Side-chain swaps in a minibinder against NrdR

A phenylalanine of the target, touched by both the first and second helices of the binder, marks this site on the transcriptional repressor NrdR from Aromatoleum aromaticum. Around it lies a largely hydrophobic surface bordered by charged residues. The binder is a helical miniprotein of 79 residues. All structures here are computer models of the complex, and every binding outcome is predicted from them, not measured.

Target sequence: MKCPFCGDPNTQVADTRENEGGEVVRRRRRCPKCDKRFTTYERIDLKMPHIVKRNGNRSEFEHDKLAGSMKLALRKRPVTLEALDAAVDRIEAKLLALGEQEVPSEKVGELVMRELKKLDKVAYIRFASVYRNFADVDEFAEVIREVKARPKRNRPAEPPEPTSENDLFRS

Starting binder: KIITKFELILFKNFKKFLRKLYRKIKKSKKKNKKKERRIVDLFTIFYNILVREFGSASRRVRRFFRRQRRFLRRLRRLA

In silico complex, binder last:
């Protein structure tokens, strides 16, 4: 760390403290050349990766752009804003967890499709149709297979509603 | 009902791949019939989903789905 008074590059840490939350490290530093002291602070700086488009263009990640894109796919679908917000948070967490400074836009699109498939099959179809360049019939058919969710046919039989005294004695 | 860019692209892709499937089945050998029938069934299920979700959105959309239904019937007979 460069000394702010004389410019010497070899300042030394004399003391280190952490705040109670562990989020900030405070360091007392001393310049060996001019013997002056100063304080520095270290904070965690989590930055979303930049998004690299197919044409090579870079853009900053924008929460509102991601959320808006998903809202459009979910328009008039029976999905709560809370479920949408949670899905956006999960996508952002996964992007951060990659630890990359840059992420291809294709990766963001795949994460969105995973979340939409869990939220609503129509929204998934809408988004996949815009996002994927289907090469052939078999690839398109696979998307259809993913959205033909059927109720589970072999669901365990539900117990009948209790109407007898036997149920009262079994508790 | 509002039709967005998503639906327009979706309908275009559905039509495109329904046509490609027809050409593929028309050229295929008899030993592929079971696989082809299953893919045709998938497209039929998807058609029904699209009609349920979007089929009454406008006169133009209703016409589009009527055309696809006719074509899908031809395709089911071929397979």
């Amino acid at each position: 760390m460069k000394c702010p008074f004389c410019g010497d590059p070899n300042t030394q840490v004399a003391d280190t403290r952490e705040n109670e939350g562990g989020e900030v490290v405070r360091r007392r530093r001393r310049c060996p050349k001019c013997d002056k002291r100063f304080t520095t602070y270290e904070r965690i700086d989590l930055k979303m990766p930049h998004i690299v488009k197919r044409n090579g263009n870079r853009s900053e990640f924008e929460h509102d752009k991601l959320a808006g894109s998903m809202k459009l796919a979910l328009r008039k679908r029976p999905v709560t804003l809370e479920a949408l917000d949670a899905a956006v948070d999960r996508i952002e967490a996964k992007l951060l967890a990659l630890g990359e400074q840059e992420v291809p836009s294709e990766k963001v699109g795949e994460l969105v499709m995973r979340e939409l498939k869990k939220l609503d099959k129509v929204a998934y179809i809408r988004f996949a149709s815009v996002y994927r360049n289907f090469a052939d019939v078999d690839e398109f058919a696979e998307v259809i297979r993913e959205v033909k969710a059927r109720p589970k046919r072999n669901r365990p039989a539900e117990p009948p509603e209790p109407t007898s005294e036997n149920d009262l004695f079994r508790s | 009902k509002i039709i967005t860019k998503f639906e327009l692209i979706l309908f275009k892709n559905f039509k495109k791949f329904l046509r490609k499937l027809y050409r593929k089945i028309k050229k295929s050998k008899k030993k592929n019939k079971k696989k082809e029938r299953r893919i045709v069934d998938l497209f039929t299920i998807f058609y029904n989903i699209l009609v349920r979700e979007f089929g009454s959105a406008s006169r133009r959309v209703r016409r589009f789905f009527r055309r696809q239904r006719r074509f899908l019937r031809r395709l089911r007979r071929l397979a």

Each trial alters the parent sequence, meaning the best binder so far.

1. Leucine 21 goes to isoleucine and phenylalanine 46 to threonine. Leu21, in helix 1, touches target Val137, while Phe46, in helix 2, lies against target Ile125, Phe140, Ile144 and Val147. Basically, the pair pushes predicted binding far downward, and the parent sequence stays. The variant cannot be placed reliably on the target. Trading a large ring for a small polar group on a hydrophobic patch is the likelier cause, though neither swap is tested alone.

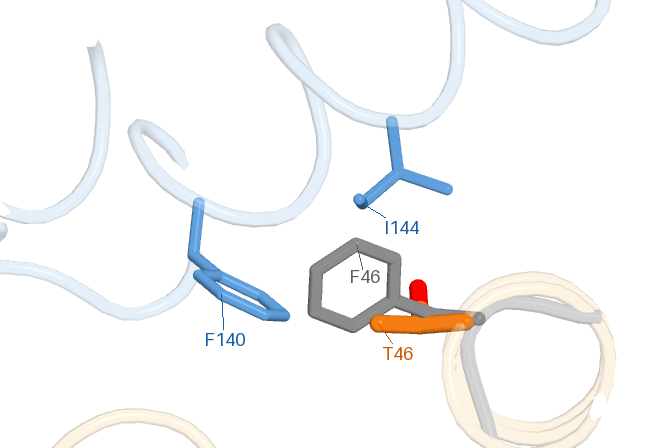
Phenylalanine 46 to threonine with target Phe140 and Ile144, the old binder overlaid on the new pose (old side chain gray, new orange, target residues blue). The close-ups each come from a single predicted structure, whose polar contacts are dashed; the description keeps to bonds found in a majority of the models.

2. Lysine 20 goes to leucine and isoleucine 45 to phenylalanine. Lys20, in helix 1, grazes target Ala135 and Val137, and Ile45, in helix 2, rests against target Lys148. Under these swaps, the computed affinity moves slightly upward, and both are carried forward. Leu20 only brushes Val137, while Phe45 reaches target Val147 as well as Lys148. The larger ring may cover more nonpolar surface, although either swap could supply the gain.

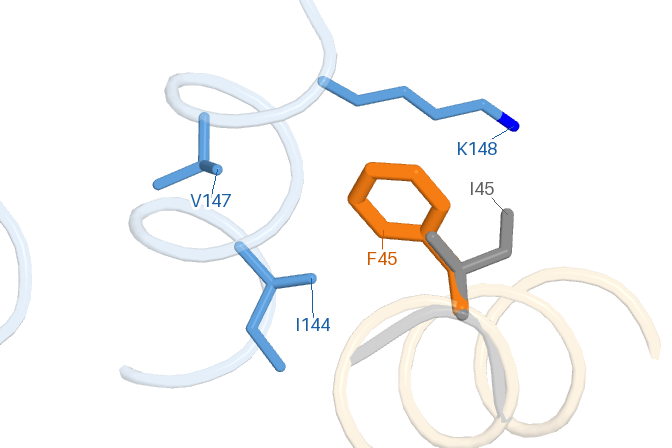
Isoleucine 45 to phenylalanine, in overlay, with target Ile144, Val147 and Lys148.

3. Phenylalanine 45 goes to glutamine and asparagine 48 to aspartate, both in helix 2. Phe45 covers target Val147 and Lys148, while Asn48 has no lasting partner. Predicted affinity following these swaps, with the parent sequence as reference, decreases, so both are dropped. Gln45 just skims Lys148, and the binder shifts position. Lost hydrophobic contact would agree with trial 2, but the added negative charge may also matter.

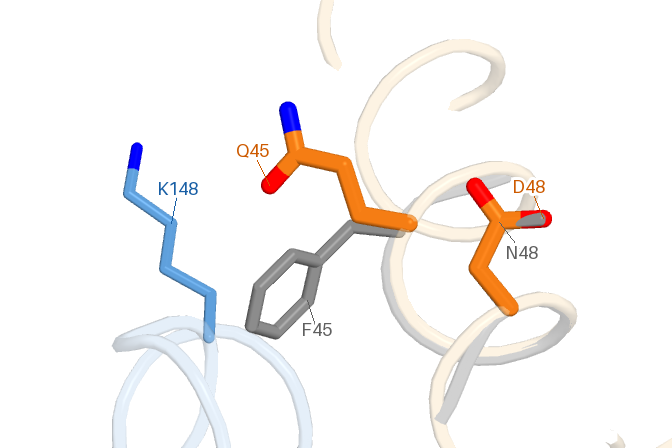
Phenylalanine 45 to glutamine and asparagine 48 to aspartate, in overlay, with target Lys148.

4. Phenylalanine 17 goes to lysine. From helix 1, the ring contacts target Phe134, Asp136, Val137 and Phe140. Binding-wise, the variant is predicted to be impaired, and it is set aside. Lys17 hydrogen-bonds to the backbone of Phe134 and still touches Asp136 and Phe140, but loses Val137. A flexible, charged chain seems a poor substitute for a ring among aromatic neighbours, even with a new hydrogen bond.

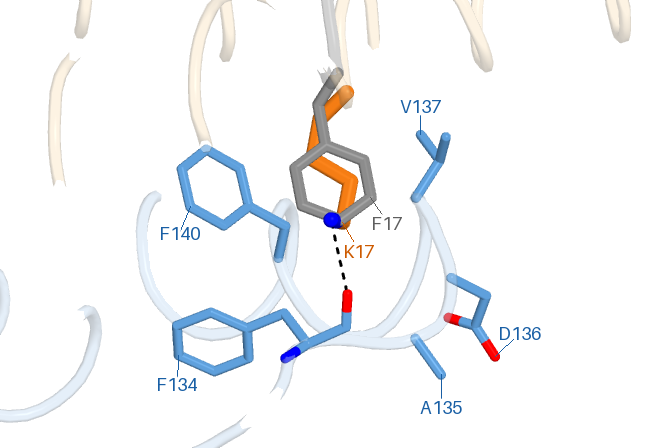
Phenylalanine 17 to lysine with target Phe134, Asp136, Val137 and Phe140.

5. Leucine 10 goes to glutamine and phenylalanine 54 to glutamate. Leu10, in helix 1, meets target Ile125 and Ser129, and Phe54, in helix 2, leans on target Arg126. Basically, these swaps push modelled binding sharply downward, and neither is kept. No dependable bound arrangement emerges. Both replace hydrophobic side chains with polar ones, which are probably costlier to bury.

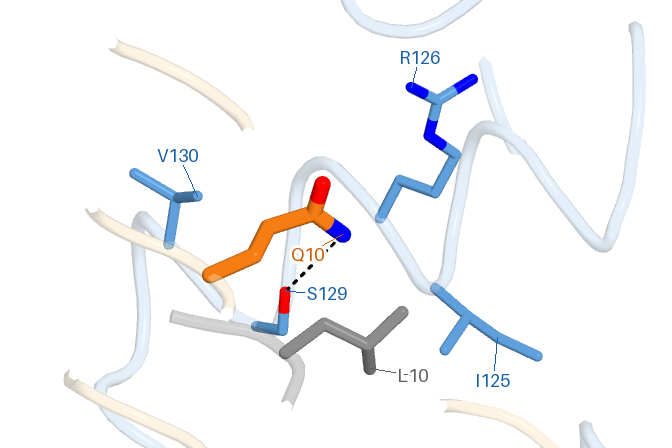
Leucine 10 to glutamine with target Ile125, Arg126, Ser129 and Val130.

6. Phenylalanine 6 goes to valine and glutamate 53 to aspartate. Phe6, in helix 1, nestles among target Leu72, Arg126, Phe127 and Val130. Glu53, in helix 2, forms a salt bridge with target Arg77 and touches target Val122. Under these swaps, expected affinity moves far downward, and the parent sequence stands. The new contacts are too uncertain to read. Both side chains shorten, so valine may underfill its hollow, aspartate may fall short of its partner, or both.

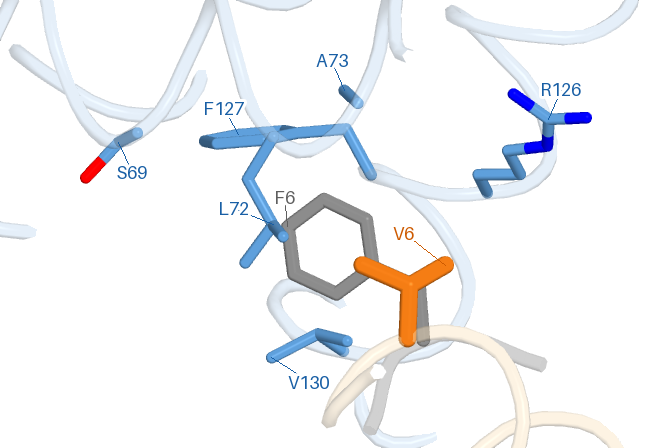
Phenylalanine 6 to valine with target Leu72, Ala73, Arg126, Phe127 and Val130.

7. Glutamine 68 goes to methionine. Gln68 sits in helix 3 without persistent target contact. Computed affinity following this swap increases relative to the parent sequence, and it is adopted. Met68 also stays off the interface. Elsewhere, binder Phe6 gains target Tyr131, binder Leu10 trades target Ser129 for Val130, and binder Lys24 pairs with target Asp136, while some other contacts lapse. No direct contact explains the gain; methionine might steady the binder's own helices.

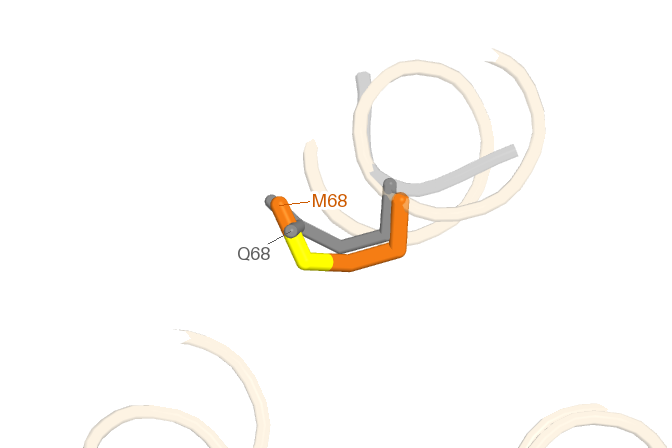
Glutamine 68 to methionine, in overlay, with no target residue near enough to draw.

8. Lysine 16 goes to leucine and phenylalanine 54 to tyrosine. Lys16, in helix 1, grazes target Asn133, and Phe54 now only brushes target Arg75 and Arg126. Binding-wise, the variant is predicted to be improved, and it becomes the parent sequence. Leu16 has no regular partner, and Tyr54 keeps the same faint contacts, so the interface offers little explanation. Leucine may favor the helix, or the tyrosine hydroxyl may suit the polar edge by the arginines.

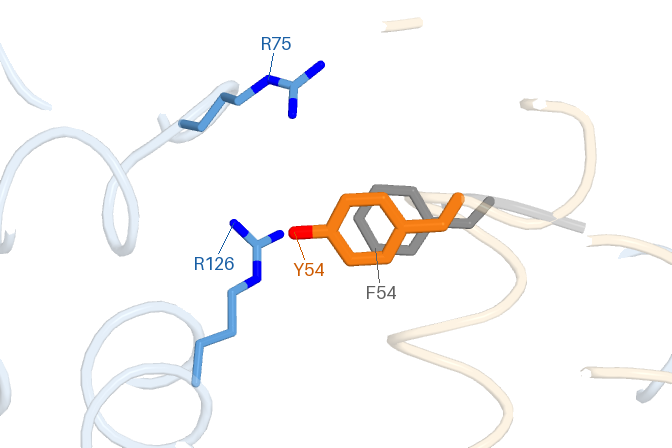
Phenylalanine 54 to tyrosine with target Arg75 and Arg126.

9. Isoleucine 3 goes to proline in the opening loop, and aspartate 41 to alanine in helix 2. Neither original residue consistently touches the target. Basically, the pair pushes predicted binding steeply downward and is discarded. The binder finds no convincing position, and lost side-chain contacts cannot account for that. Proline might distort the backbone beside binder Ile2, or Asp41 might support the fold.

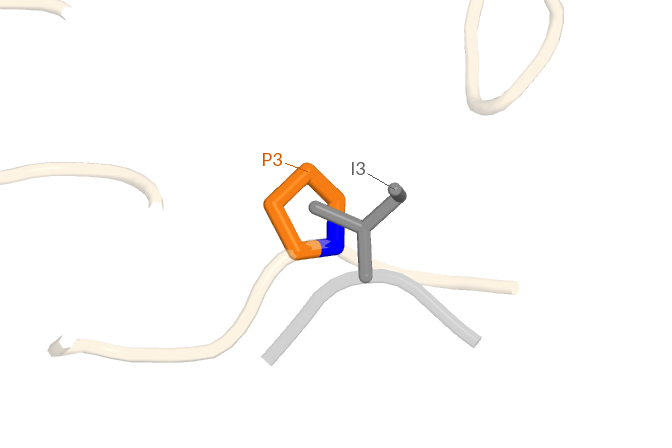
Isoleucine 3 to proline, with no target residue near enough to draw.

10. Phenylalanine 46 goes to leucine and tyrosine 54 to phenylalanine. Phe46 sits against target Ile125, Phe140 and Ile144, while Tyr54 skims target Arg75 and Arg126. Under these swaps, modelled affinity moves downward, and neither is retained. Leu46 keeps the same partners and Phe54 meets target Val122, but the binder shifts, and its Ile2 and Glu7 lose their bonds to Arg75. Leucine may fill the patch less fully, and the reversal at 54 may undo some of the gain in trial 8.

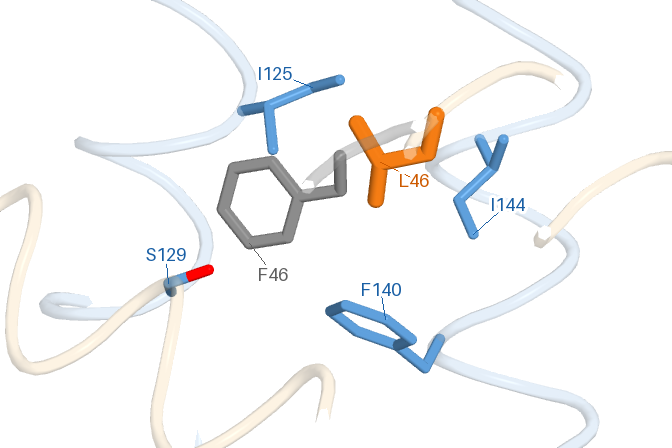
Phenylalanine 46 to leucine with target Ile125, Ser129, Phe140 and Ile144.

11. Isoleucine 9 goes to tyrosine and arginine 52 to leucine. Ile9, in helix 1, touches target Val130, while Arg52, in helix 2, has no stable target partner. Predicted affinity following these swaps falls far below that of the parent sequence, which stays. The modelled placement is unreliable. Tyrosine may be too bulky beside Val130, though an effect of Leu52 cannot be excluded.

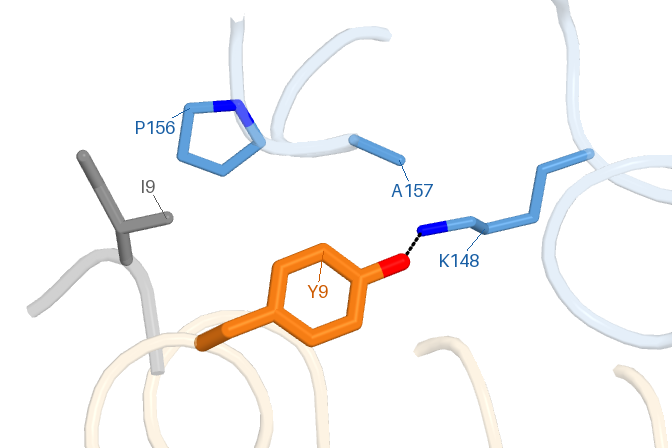
Isoleucine 9 to tyrosine, in overlay, with target Lys148, Pro156 and Ala157.

12. Lysine 12 goes to arginine. Lys12 lies in helix 1 and makes no sustained target contact. Binding-wise, the variant is predicted to be essentially unchanged, so lysine remains. Arg12 finds no partner either, although the binder settles differently. Keeping a positive charge outside the interface plausibly matters little.

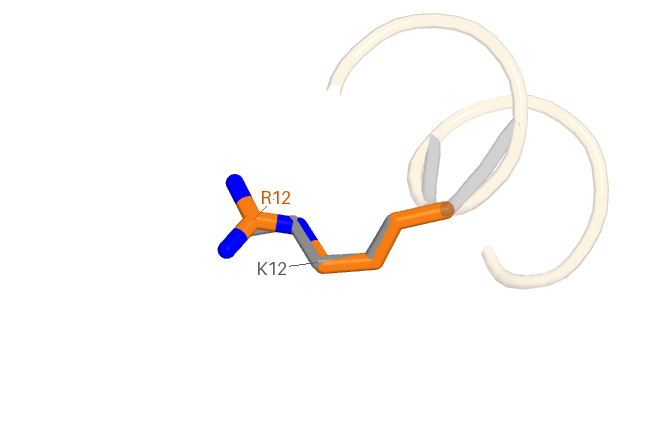
Lysine 12 to arginine, in overlay, with no target residue near enough to draw.

13. Asparagine 13 goes to leucine and threonine 44 to serine. Asn13, in helix 1, hydrogen-bonds to the backbone of target Ser129, while Thr44, in helix 2, is off the interface. Basically, the pair pushes computed binding far downward and is dropped. Leu13 touches target Ser129, Phe134 and Phe140, and Ser44 stays unengaged. The binder shifts and loses its bonds to target Arg75. Leucine's side chain cannot hydrogen-bond, and its added nonpolar contact probably fails to compensate, though serine may also contribute.

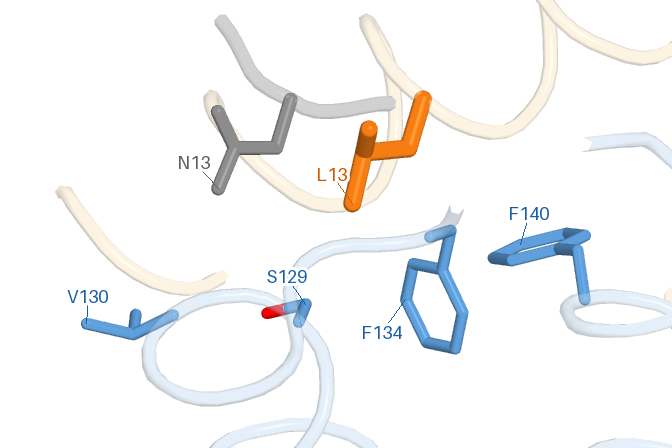
Asparagine 13 to leucine with target Ser129, Val130, Phe134 and Phe140.

14. Isoleucine 2 goes to tryptophan and glutamate 53 to aspartate. Ile2, in the opening loop, makes a backbone hydrogen bond to target Arg75, and Glu53 now forms a salt bridge with target Arg126. Under these swaps, expected affinity moves sharply downward, and both are rejected. The complex is too uncertain to assign contacts. Asp53 also appears in trial 6, casting suspicion on its shorter reach, but each time a second swap could be responsible.

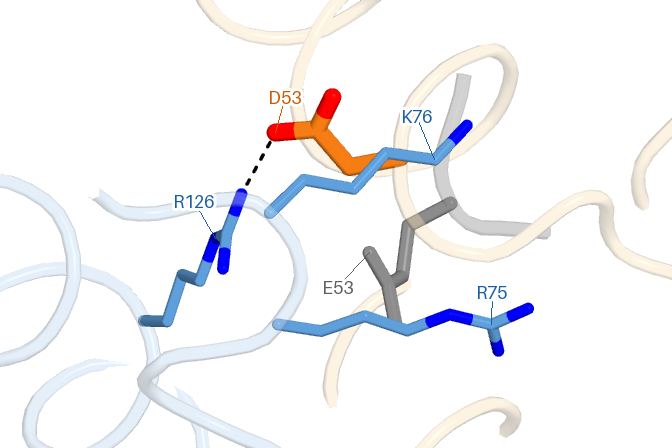
Glutamate 53 to aspartate, in overlay, with target Arg75, Lys76 and Arg126.

The best design overall comes from trial 8, with Leu16, Leu20, Phe45, Tyr54 and Met68 replacing the original residues. Its predicted binding is far better than that of the starting binder, and its interface is modelled with moderate confidence.

Final binder: KIITKFELILFKNFKLFLRLLYRKIKKSKKKNKKKERRIVDLFTFFYNILVREYGSASRRVRRFFRRMRRFLRRLRRLA

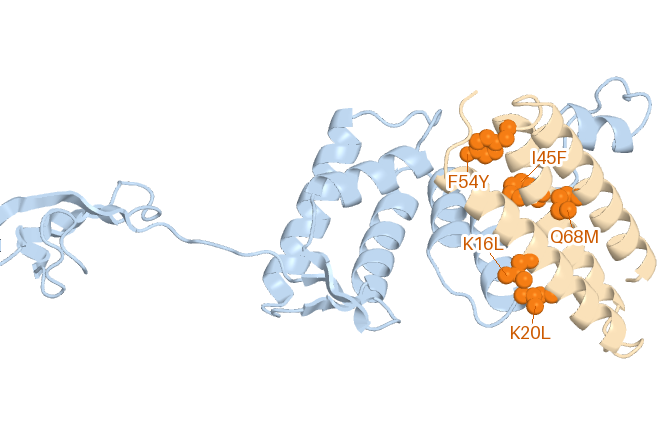
The whole final complex, with the target pale blue, the binder pale orange and the side chains that differ from the start as orange spheres.

For this target, the predictions favor aromatic side chains on the hydrophobic surface. Binder Phe17, against target Phe134 and Phe140, has support from a lone swap. Paired swaps also point to binder Phe6 by target Leu72 and Val130, binder Phe46 by target Ile125, Phe140 and Ile144, and binder Phe45 by target Val147 and Lys148. Aliphatic residues appear to suit binder positions 9 and 10. Binder Leu42 and Phe43 extend the hydrophobic face, but are untested.

Among polar contacts, the predictions favor keeping binder Asn13 for the backbone of target Ser129, a full-length glutamate at binder position 53 for the target's arginines, and the bonds from binder Ile2 and Glu7 to target Arg75. They also favor binder Met68 and the Leu16 and Tyr54 pair, despite little or no direct contact. The changes to avoid, mostly inferred from paired swaps, are shrinking the interface rings, making the hydrophobic face polar, adding bulk at binder position 9 and placing proline at binder position 3.